Side-chain swaps in a minibinder for adenine phosphoribosyltransferase

The binder covers a patch of Thermosynechococcus vestitus adenine phosphoribosyltransferase made up of an exposed strand edge, the proline-rich loop leading into it, a second loop bearing a tyrosine, and a mixed polar and hydrophobic surface between them. The binder has 83 residues, arranged as three helices and a short terminal strand. Every structure here, and every rise, fall or tie in binding, is computed rather than measured.

Target sequence: MDLKSLIRDVPDFPKPGILFRDLTTLLQNQAGLRYVIDQLVEKHANAGIDYVAGIESRGFIFGAPLAYRLGAGFIPLRKPGKLCAPVYAVEYELEYGRDRLEMHQDAIEPGRRVLIVDDLIATGGTAAAAAGLIQKAQAELYGFAFIVELTDLAGRQKLPDVPITTLVTY

Starting binder sequence: SDDDDDEREDEALRTLDQLMNGDISPSALSDDELSELYDDARRYAAELEEEEEEDGDDGSAAARKRRAFEKALLYLNEGLIAV

The two are predicted to dock like this:
Amino acid sequence: MDLKSLIRDVPDFPKPGILFRDLTTLLQNQAGLRYVIDQLVEKHANAGIDYVAGIESRGFIFGAPLAYRLGAGFIPLRKPGKLCAPVYAVEYELEYGRDRLEMHQDAIEPGRRVLIVDDLIATGGTAAAAAGLIQKAQAELYGFAFIVELTDLAGRQKLPDVPITTLVTY
Amino acid sequence: SDDDDDEREDEALRTLDQLMNGDISPSALSDDELSELYDDARRYAAELEEEEEEDGDDGSAAARKRRAFEKALLYLNEGLIAV
């Protein structure tokens, strides 16, 4: 299946020089959505994944169905103030300021195997912070899965040396 | 004043970083906000390039900001991922 054909490109919107790549057309396509989840399952079925950790909020869209198919639990990684019990937190630097990602302290037993999922990797900062949360929980980071990678932004360079799956590259 | 423009410059870069990291969705911005952000990024990158030429310092704070805006422009040109 050609996943790029299901992603709607909207060039020069709202103005010349900006390109939108709309994933909603992929999501609403029954065969496309099935293919995406099936591909991620195929690549991870024998990896012994105990939990899928999805990065807020677009990682939830793909991570929860994937966890269901793998027989794994699903763990949301969220922005500050969204989780309702004690959290681990990792701050990460932006060019101007810092941001923070959180996970419940009781989400994962130590030594469990975790796959981190998001829709996109561009600069990799949030994904690197997510890896830090898994480390704080004393869990094993198996790897990452993304639907889309923007390779010119070199986000992989920020990530630990673990398996990284991407389905579409631009 | 210059201070107000510096605050706008810093806020623009913060928003662009958040977009690139996936911290906020492009749909959280209106068309006008995104257009203005794109125009600001282009303007600030050009202004910072002039500042670097006067200073001759490729490791300066201005050079780092310029490269950050240029990275953000590359992101905007290569495709905002929207859900």
């Amino acid at each position: 299946m050609d996943l790029k054909s299901l992603i709607r490109d909207v060039p020069d919107f709202p103005k010349p020089g900006i390109l939108f790549r709309d994933l909603t057309t992929l999501l609403q396509n029954q065969a496309g959505l099935r293919y995406v989840i099936d591909q991620l399952v195929e690549k991870h079925a024998n990896a012994g994944i105990d939990y899928v950790a999805g990065i807020e909020s677009r990682g939830f869209i793909f991570g929860a169905p994937l966890a269901y198919r793998l027989g794994a639990g699903f763990i949301p990684l969220r922005k500050p103030g969204k989780l309702c019990a004690p959290v681990y937190a990792v701050e990460y630097e932006l060019e101007y300021g810092r941001d923070r990602l959180e996970m419940h302290q009781d989400a994962i037993e130590p030594g469990r195997r975790v796959l981190i999922v998001d829709d996109l990797i561009a600069t990799g900062g949030t994904a690197a912070a997510a890896a830090g949360l898994i480390q704080k929980a004393q869990a094993e980071l198996y790897g990452f899965a993304f639907i889309v990678e923007l390779t010119d932004l070199a986000g992989r360079q920020k990530l630990p040396d673990v398996p990284i799956t991407t389905l579409v590259t631009y | 004043s210059d201070d107000d423009d510096d605050e706008r410059e810093d806020e623009a870069l913060r928003t662009l970083d958040q977009l690139m990291n996936g911290d906020i969705s492009p749909s959280a911005l209106s068309d006008d906000e995104l257009s203005e952000l794109y125009d600001d990024a282009r303007r600030y990158a050009a202004e910072l390039e002039e500042e670097e030429e006067e200073d001759g310092d490729d490791g300066s704070a201005a050079a780092r900001k310029r490269r950050a805006f240029e990275k953000a422009l590359l992101y905007l040109n290569e495709g905002l991922i929207a859900v």

At the outset, the binder's first helix lies against target Leu94 to Tyr96 and Thr123, and its second meets the loop around target Pro14. The third reaches target Leu150 and Leu153, while the terminal strand pairs with the backbone of target Leu19, Arg21 and Leu23. Each variant is built on the current lead, initially this design, and compared with it. All swaps are in the binder.

The Asp10→Arg + Ser35→Ala variant's affinity is estimated to be lower than that of the current lead. Binder Asp10 only grazes target Tyr96, while Ser35, in the second helix, rests against target Lys15. One swap reverses a charge and the other removes a hydroxyl. The variant yields no reliable model of the complex, so its contacts are unknown and neither swap can be singled out.

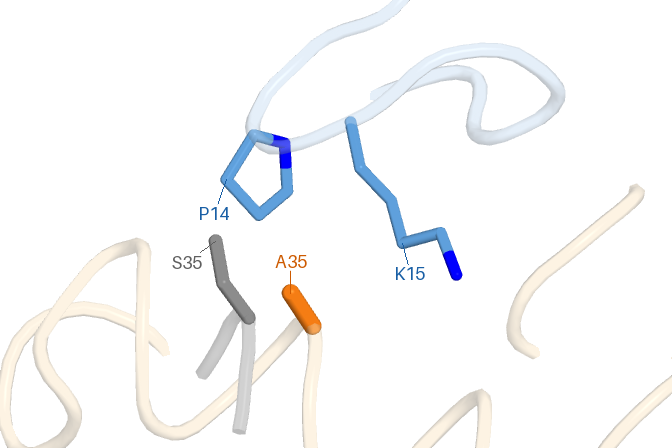
Ser35→Ala near target Pro14 and Lys15, with the old side chain gray, the new one orange and target residues blue, as in all the close-ups. Dashes in these pictures mark polar contacts in a single prediction; some don't hold up in repeat predictions, and the text doesn't count them.

Binding-wise, Leu34→Gly + Ser35→Val is predicted to be severely impaired, and its placement on the target is uncertain. In the lead, binder Leu34 sits against a hydrophobic cluster of target Pro14, Ile18 and Phe20. Glycine has no side chain to cover that cluster, and both glycine and valine are less favorable in a helix than leucine. Lost burial and a less stable second helix are both plausible causes.

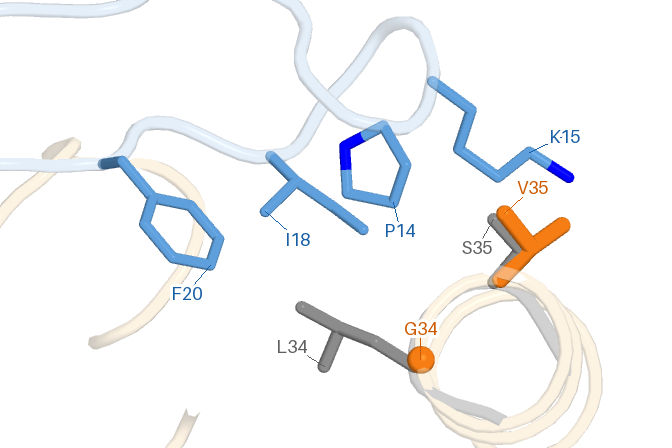
Leu34→Gly + Ser35→Val, laid onto the earlier design's pose, with target Pro14, Lys15, Ile18 and Phe20.

For Asp17→Pro, the computed verdict is strongly detrimental. Binder Asp17, in the first helix, contacts target Leu94 and Glu95 and hydrogen-bonds to the Glu95 backbone. Proline cannot make that side-chain bond and tends to distort a helix. Either could account for the result, though there is no trustworthy pose to check.

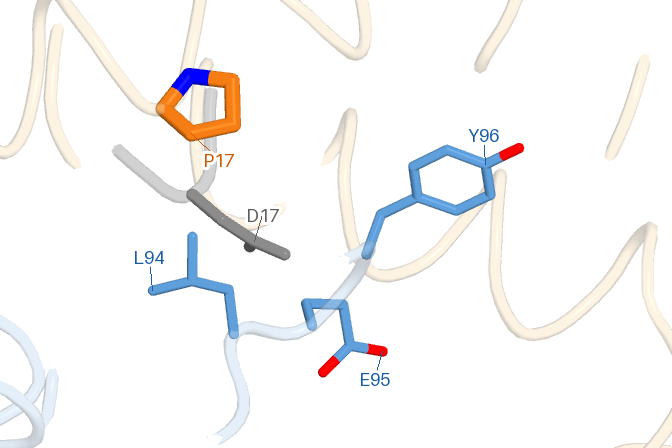
Asp17→Pro beside target Leu94, Glu95 and Tyr96.

Gln18→Leu and the current lead are predicted to bind about equally. Binder Gln18 has no persistent target contact at this stage, whereas leucine reaches target Leu94, and neighboring Asp17 adds a hydrogen bond to the target Tyr96 backbone. The new hydrophobic contact may be too peripheral to matter, and the swap is not kept.

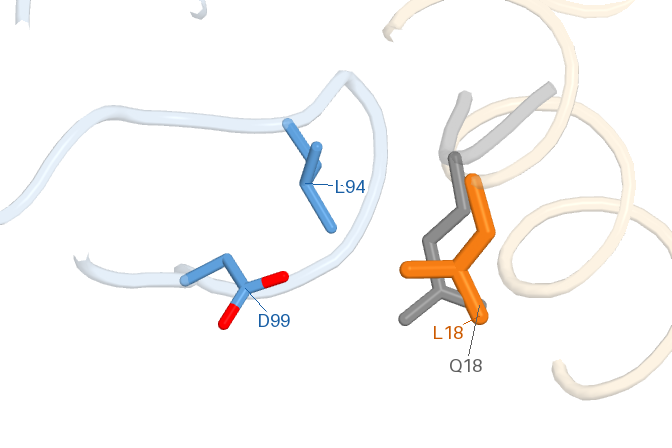
Gln18→Leu with target Leu94 and Asp99.

The predicted binding call for Leu34→Phe + Leu80→Met is a large loss. Both binder leucines touch target Phe20, and Leu80 also pairs with the backbone of target Leu19 and Arg21. The replacements remain hydrophobic, so shape is the likelier problem: a phenyl ring may crowd the cluster, or flexible methionine may fit it less well. The complex is too uncertain to tell which.

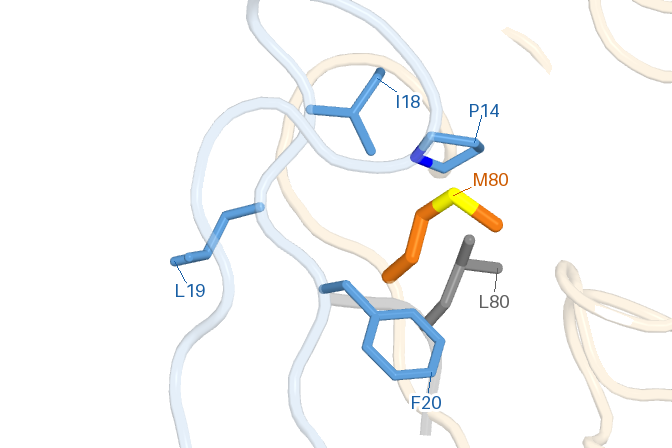
Leu80→Met with target Pro14, Ile18, Leu19 and Phe20.

The modelled interface of Asp17→Asn + Tyr75→Asn is likely far worse than the current lead's, and no dependable pose emerges. Asparagine keeps the size of binder Asp17 but drops its charge, which could weaken the bond to the target Glu95 backbone. In the third helix, it replaces a ring that covers target Leu150 and Leu153 with a short polar group. Either change could be responsible.

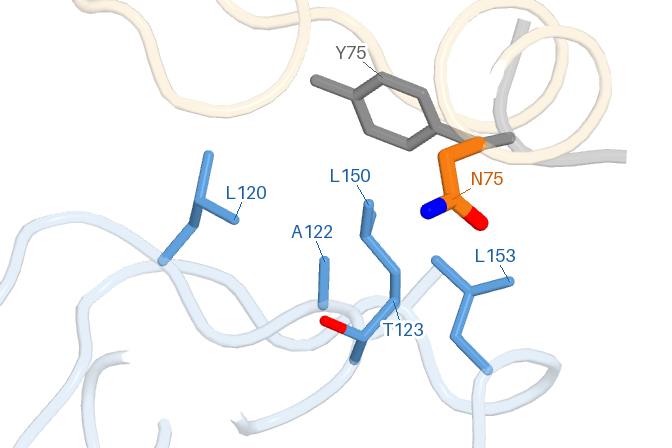
Tyr75→Asn with target Leu120, Ala122, Thr123, Leu150 and Leu153.

The Leu76→Phe + Glu78→Lys variant's affinity is estimated to be higher than that of the current lead. Binder Glu78 sits close to target Asp152, placing two negative charges together. Lysine turns this into a salt bridge and retains the backbone hydrogen bond to target Arg21. Phe76 keeps its backbone bond to target Leu19 and adds contact with Ile18.

Elsewhere, binder Lys71 reaches target Thr123, while Leu34 loses target Ile18 and Asn77 loses its bond to the target Gly17 backbone. Charge complementarity is an appealing explanation, but the added ring may contribute too. Both swaps are carried forward.

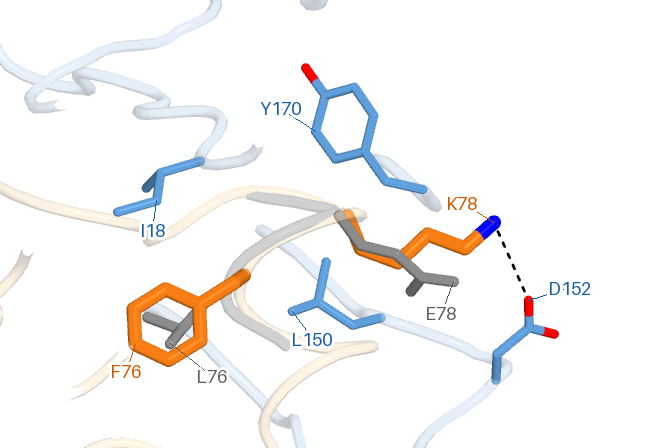
Leu76→Phe + Glu78→Lys with target Ile18, Leu150, Asp152 and Tyr170.

Binding-wise, Asn77→Arg is predicted to be improved, and it becomes the current lead. Old and new side chains alike only brush target Gly17 and Leu19, so local contacts do not explain the gain. Farther away, binder Met20 gains a backbone hydrogen bond with target Thr123 and Ser25 meets target Arg58, which suggests a small shift in how the binder sits.

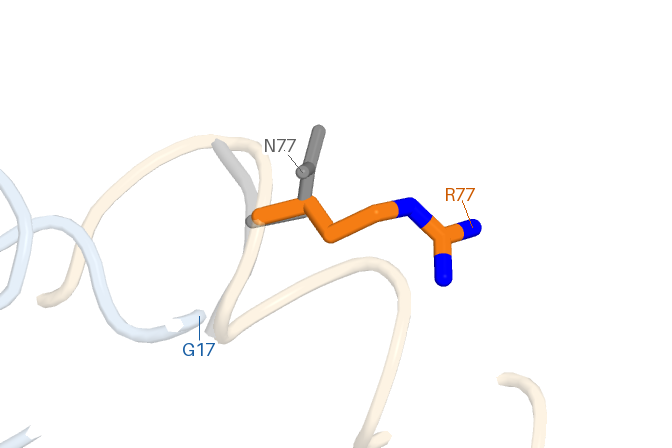
Asn77→Arg near target Gly17.

For Asn21→Ala + Ala82→Val, the computed verdict is beneficial. Binder Asn21, at the end of the first helix, uses its side chain to hydrogen-bond with target Thr123 and the Gly125 backbone. Alanine gives up those bonds, but its backbone bonds to Thr123 and Thr126, and it touches Leu94 as well as Gly125. A smaller residue may let the helix end settle against this loop. Val82, well suited to a strand, preserves the backbone pairing and adds target Asp22 to its contact with Phe20.

Among other shifts, binder Asp23 now bonds to target Thr126 through its backbone instead of its side chain, and the Ser25 contact with target Arg58 disappears. The pair is kept, with the credit undivided.

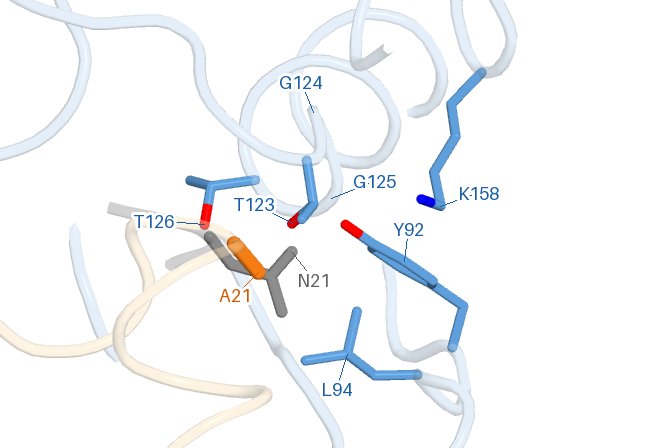
Asn21→Ala with target Tyr92, Leu94, Thr123, Gly124, Gly125, Thr126 and Lys158.

Set against the current lead, Arg64→Lys + Lys65→Val is expected to bind about the same. Binder position 64, in the third helix, skims target Glu95 and Tyr96 with either side chain. Valine largely gives up the contact that Lys65 makes with Tyr96, apparently at little cost. Neither swap is adopted.

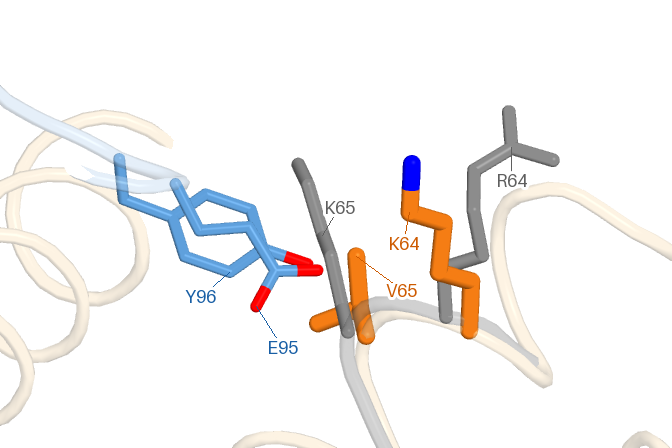
Arg64→Lys + Lys65→Val beside target Glu95 and Tyr96.

The predicted binding call for Tyr75→Phe is essentially no change. The ring still covers target Leu150 and Leu153 and now touches Ala122, although binder Phe76 loses its backbone bond with target Leu19 and Leu80 loses target Ile18. The hydroxyl seems dispensable. Together with the earlier asparagine variant, this is consistent with the ring being the useful part. The lead retains tyrosine.

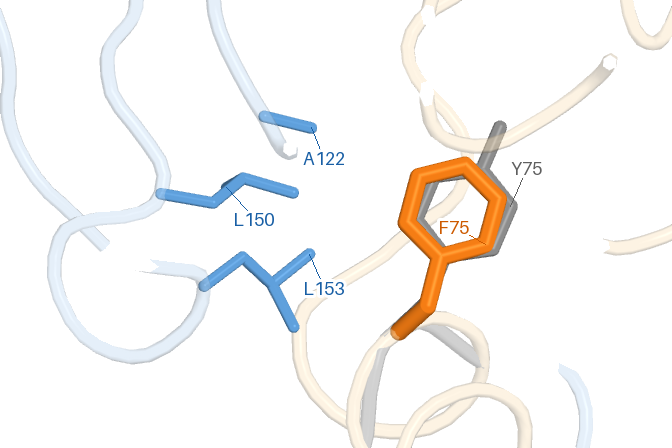
Tyr75→Phe with target Ala122, Leu150 and Leu153.

The modelled interface of Lys65→Thr + Leu80→Glu is likely far worse than the current lead's. Threonine, like valine before it, mostly withdraws from target Tyr96. Glu80 keeps the strand's backbone bonds and still touches target Phe20, but loses Ile18 and brings a negative charge to a hydrophobic patch. Several contacts around the binder's first helix also go, including Ala21 with target Leu94. Since shortening position 65 was tolerated earlier, glutamate is the likelier cause, though it is not tested alone.

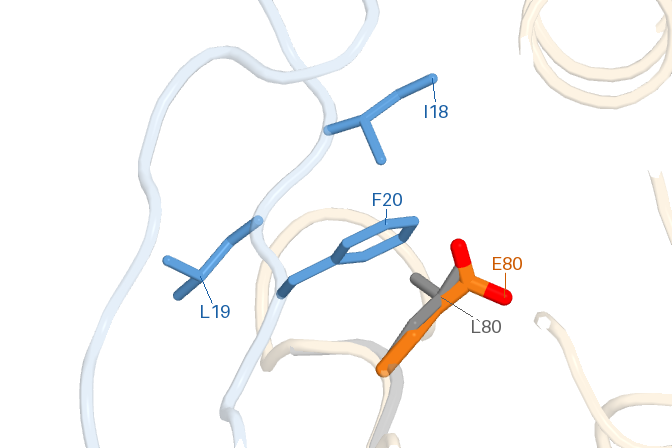
Leu80→Glu with target Ile18, Leu19 and Phe20.

The affinity with Arg64→Lys alone is estimated to be close to that of the current lead. Both side chains are positive, and both make only glancing contact with target Glu95 and Tyr96. This also suggests that the earlier tie with Lys65→Val hid no large opposing effects. Arginine stays.

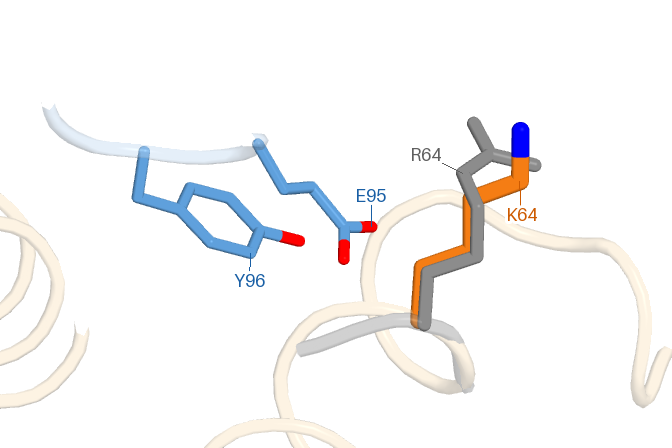
Arg64→Lys near target Glu95 and Tyr96.

Binding-wise, Pro26→Trp + Ser35→His is predicted to be impaired. Binder Pro26, in the loop after the first helix, lies just within reach of target Phe20 and Arg58, and tryptophan makes fuller contact with Phe20. His35 meets target Pro14 where serine met Lys15. Binder Tyr75 gains target Ala122, but Asp31, Leu80 and Ile81 lose target Pro14, Ile18 and Arg21, respectively. The added bulk may displace contacts that are worth more than the new ones.

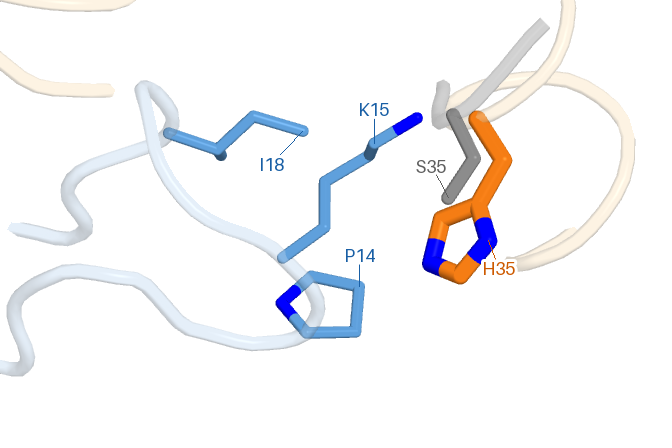
Ser35→His with target Pro14, Lys15 and Ile18.

For Asp23→Ala + Leu34→Ile, the computed verdict is beneficial. Binder Asp23, also in that loop, forms a salt bridge with target Lys79 but sits close to the like charge of Asp99. Alanine sheds both the bridge and the repulsion, along with a backbone bond to target Thr126, while keeping the backbone bond to Lys79 and contact with Asp99.

Binder Leu34 by now touches only target Phe20, whereas isoleucine spans Pro14, Ile18 and Phe20, although Leu80 loses Ile18. Relieved repulsion and a better hydrophobic fit could each contribute. Both swaps enter the lead.

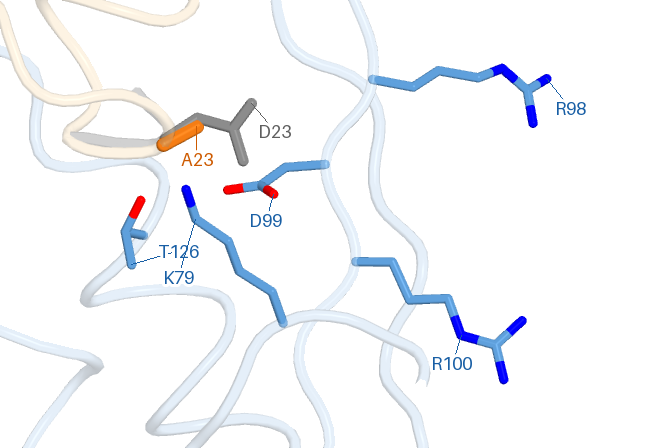
Asp23→Ala with target Lys79, Arg98, Asp99, Arg100 and Thr126.

Gln18→Arg + Asp55→Glu and the current lead are predicted to bind about equally. Binder Gln18 now touches target Leu94 and hydrogen-bonds to the Arg98 backbone. Arginine keeps the Leu94 contact and trades the hydrogen bond for a salt bridge with target Asp99, which may be a roughly even exchange. Position 55, in the second helix, makes no lasting target contact either way. The lead is unchanged.

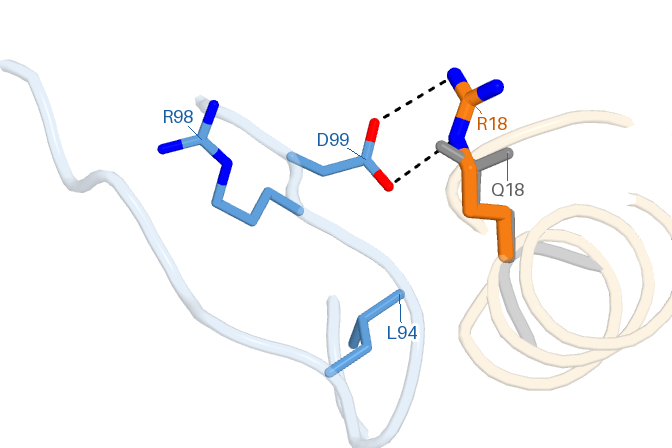
Gln18→Arg with target Leu94, Arg98 and Asp99.

The predicted binding call for Asp31→Phe + Tyr75→Phe is little or no change. Binder Asp31, in the second helix, contacts target Phe13 and Pro14. Phenylalanine extends to Phe20 as well, but binder Ile34 loses Pro14, so the ring may simply redistribute contact. Phe75 again adds target Ala122 without an evident benefit. Neither swap is kept.

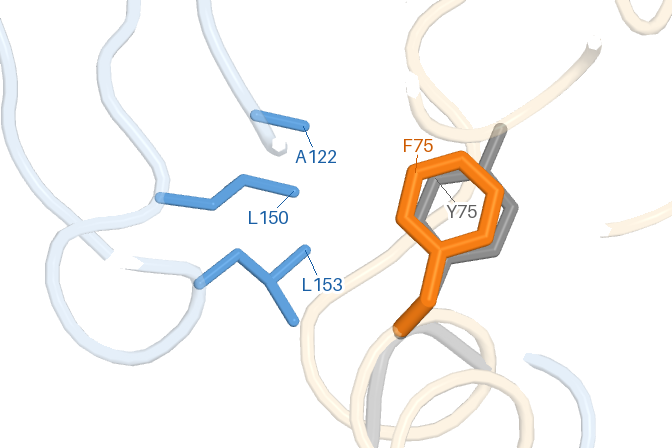
Tyr75→Phe beside target Ala122, Leu150 and Leu153.

The best design overall carries Asn21→Ala + Asp23→Ala + Leu34→Ile + Leu76→Phe + Asn77→Arg + Glu78→Lys + Ala82→Val. It is predicted to bind far better than the starting design, and its interface is modelled with confidence.

Final binder sequence: SDDDDDEREDEALRTLDQLMAGAISPSALSDDEISELYDDARRYAAELEEEEEEDGDDGSAAARKRRAFEKALLYFRKGLIVV

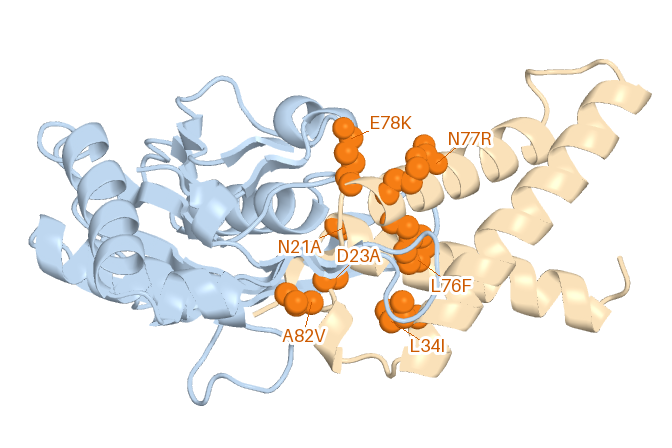
The whole final complex, with the target pale blue, the binder pale orange and side chains that differ from the start as orange spheres.

The predictions favor a binder that pairs its terminal strand with target Leu19 to Leu23 and surrounds that pairing with well-fitted hydrophobic side chains. Binder Ile34, Phe76, Leu80 and Val82 together cover target Pro14, Ile18 and Phe20. Ile81 and Val83, never varied, lie against target Leu23 and its neighbors. Either tyrosine or phenylalanine at binder position 75 suits target Leu150 and Leu153.

On the polar surfaces, they favor keeping binder Asp17 against the backbone of target Glu95 and Tyr96, small neutral residues at 21 and 23, and lysine at 78 opposite target Asp152. Arg77 is the only gain traced to a single swap, and its mechanism is unclear, while positions 18 and 64 tolerate the alternatives tried. The clearest thing to avoid is proline at 17. Evidence from paired swaps also argues against glycine or an aromatic ring at 34, a short polar residue at 75, a charge at 80, added bulk at 26 and 35, and acidic side chains facing target Asp99 or Asp152.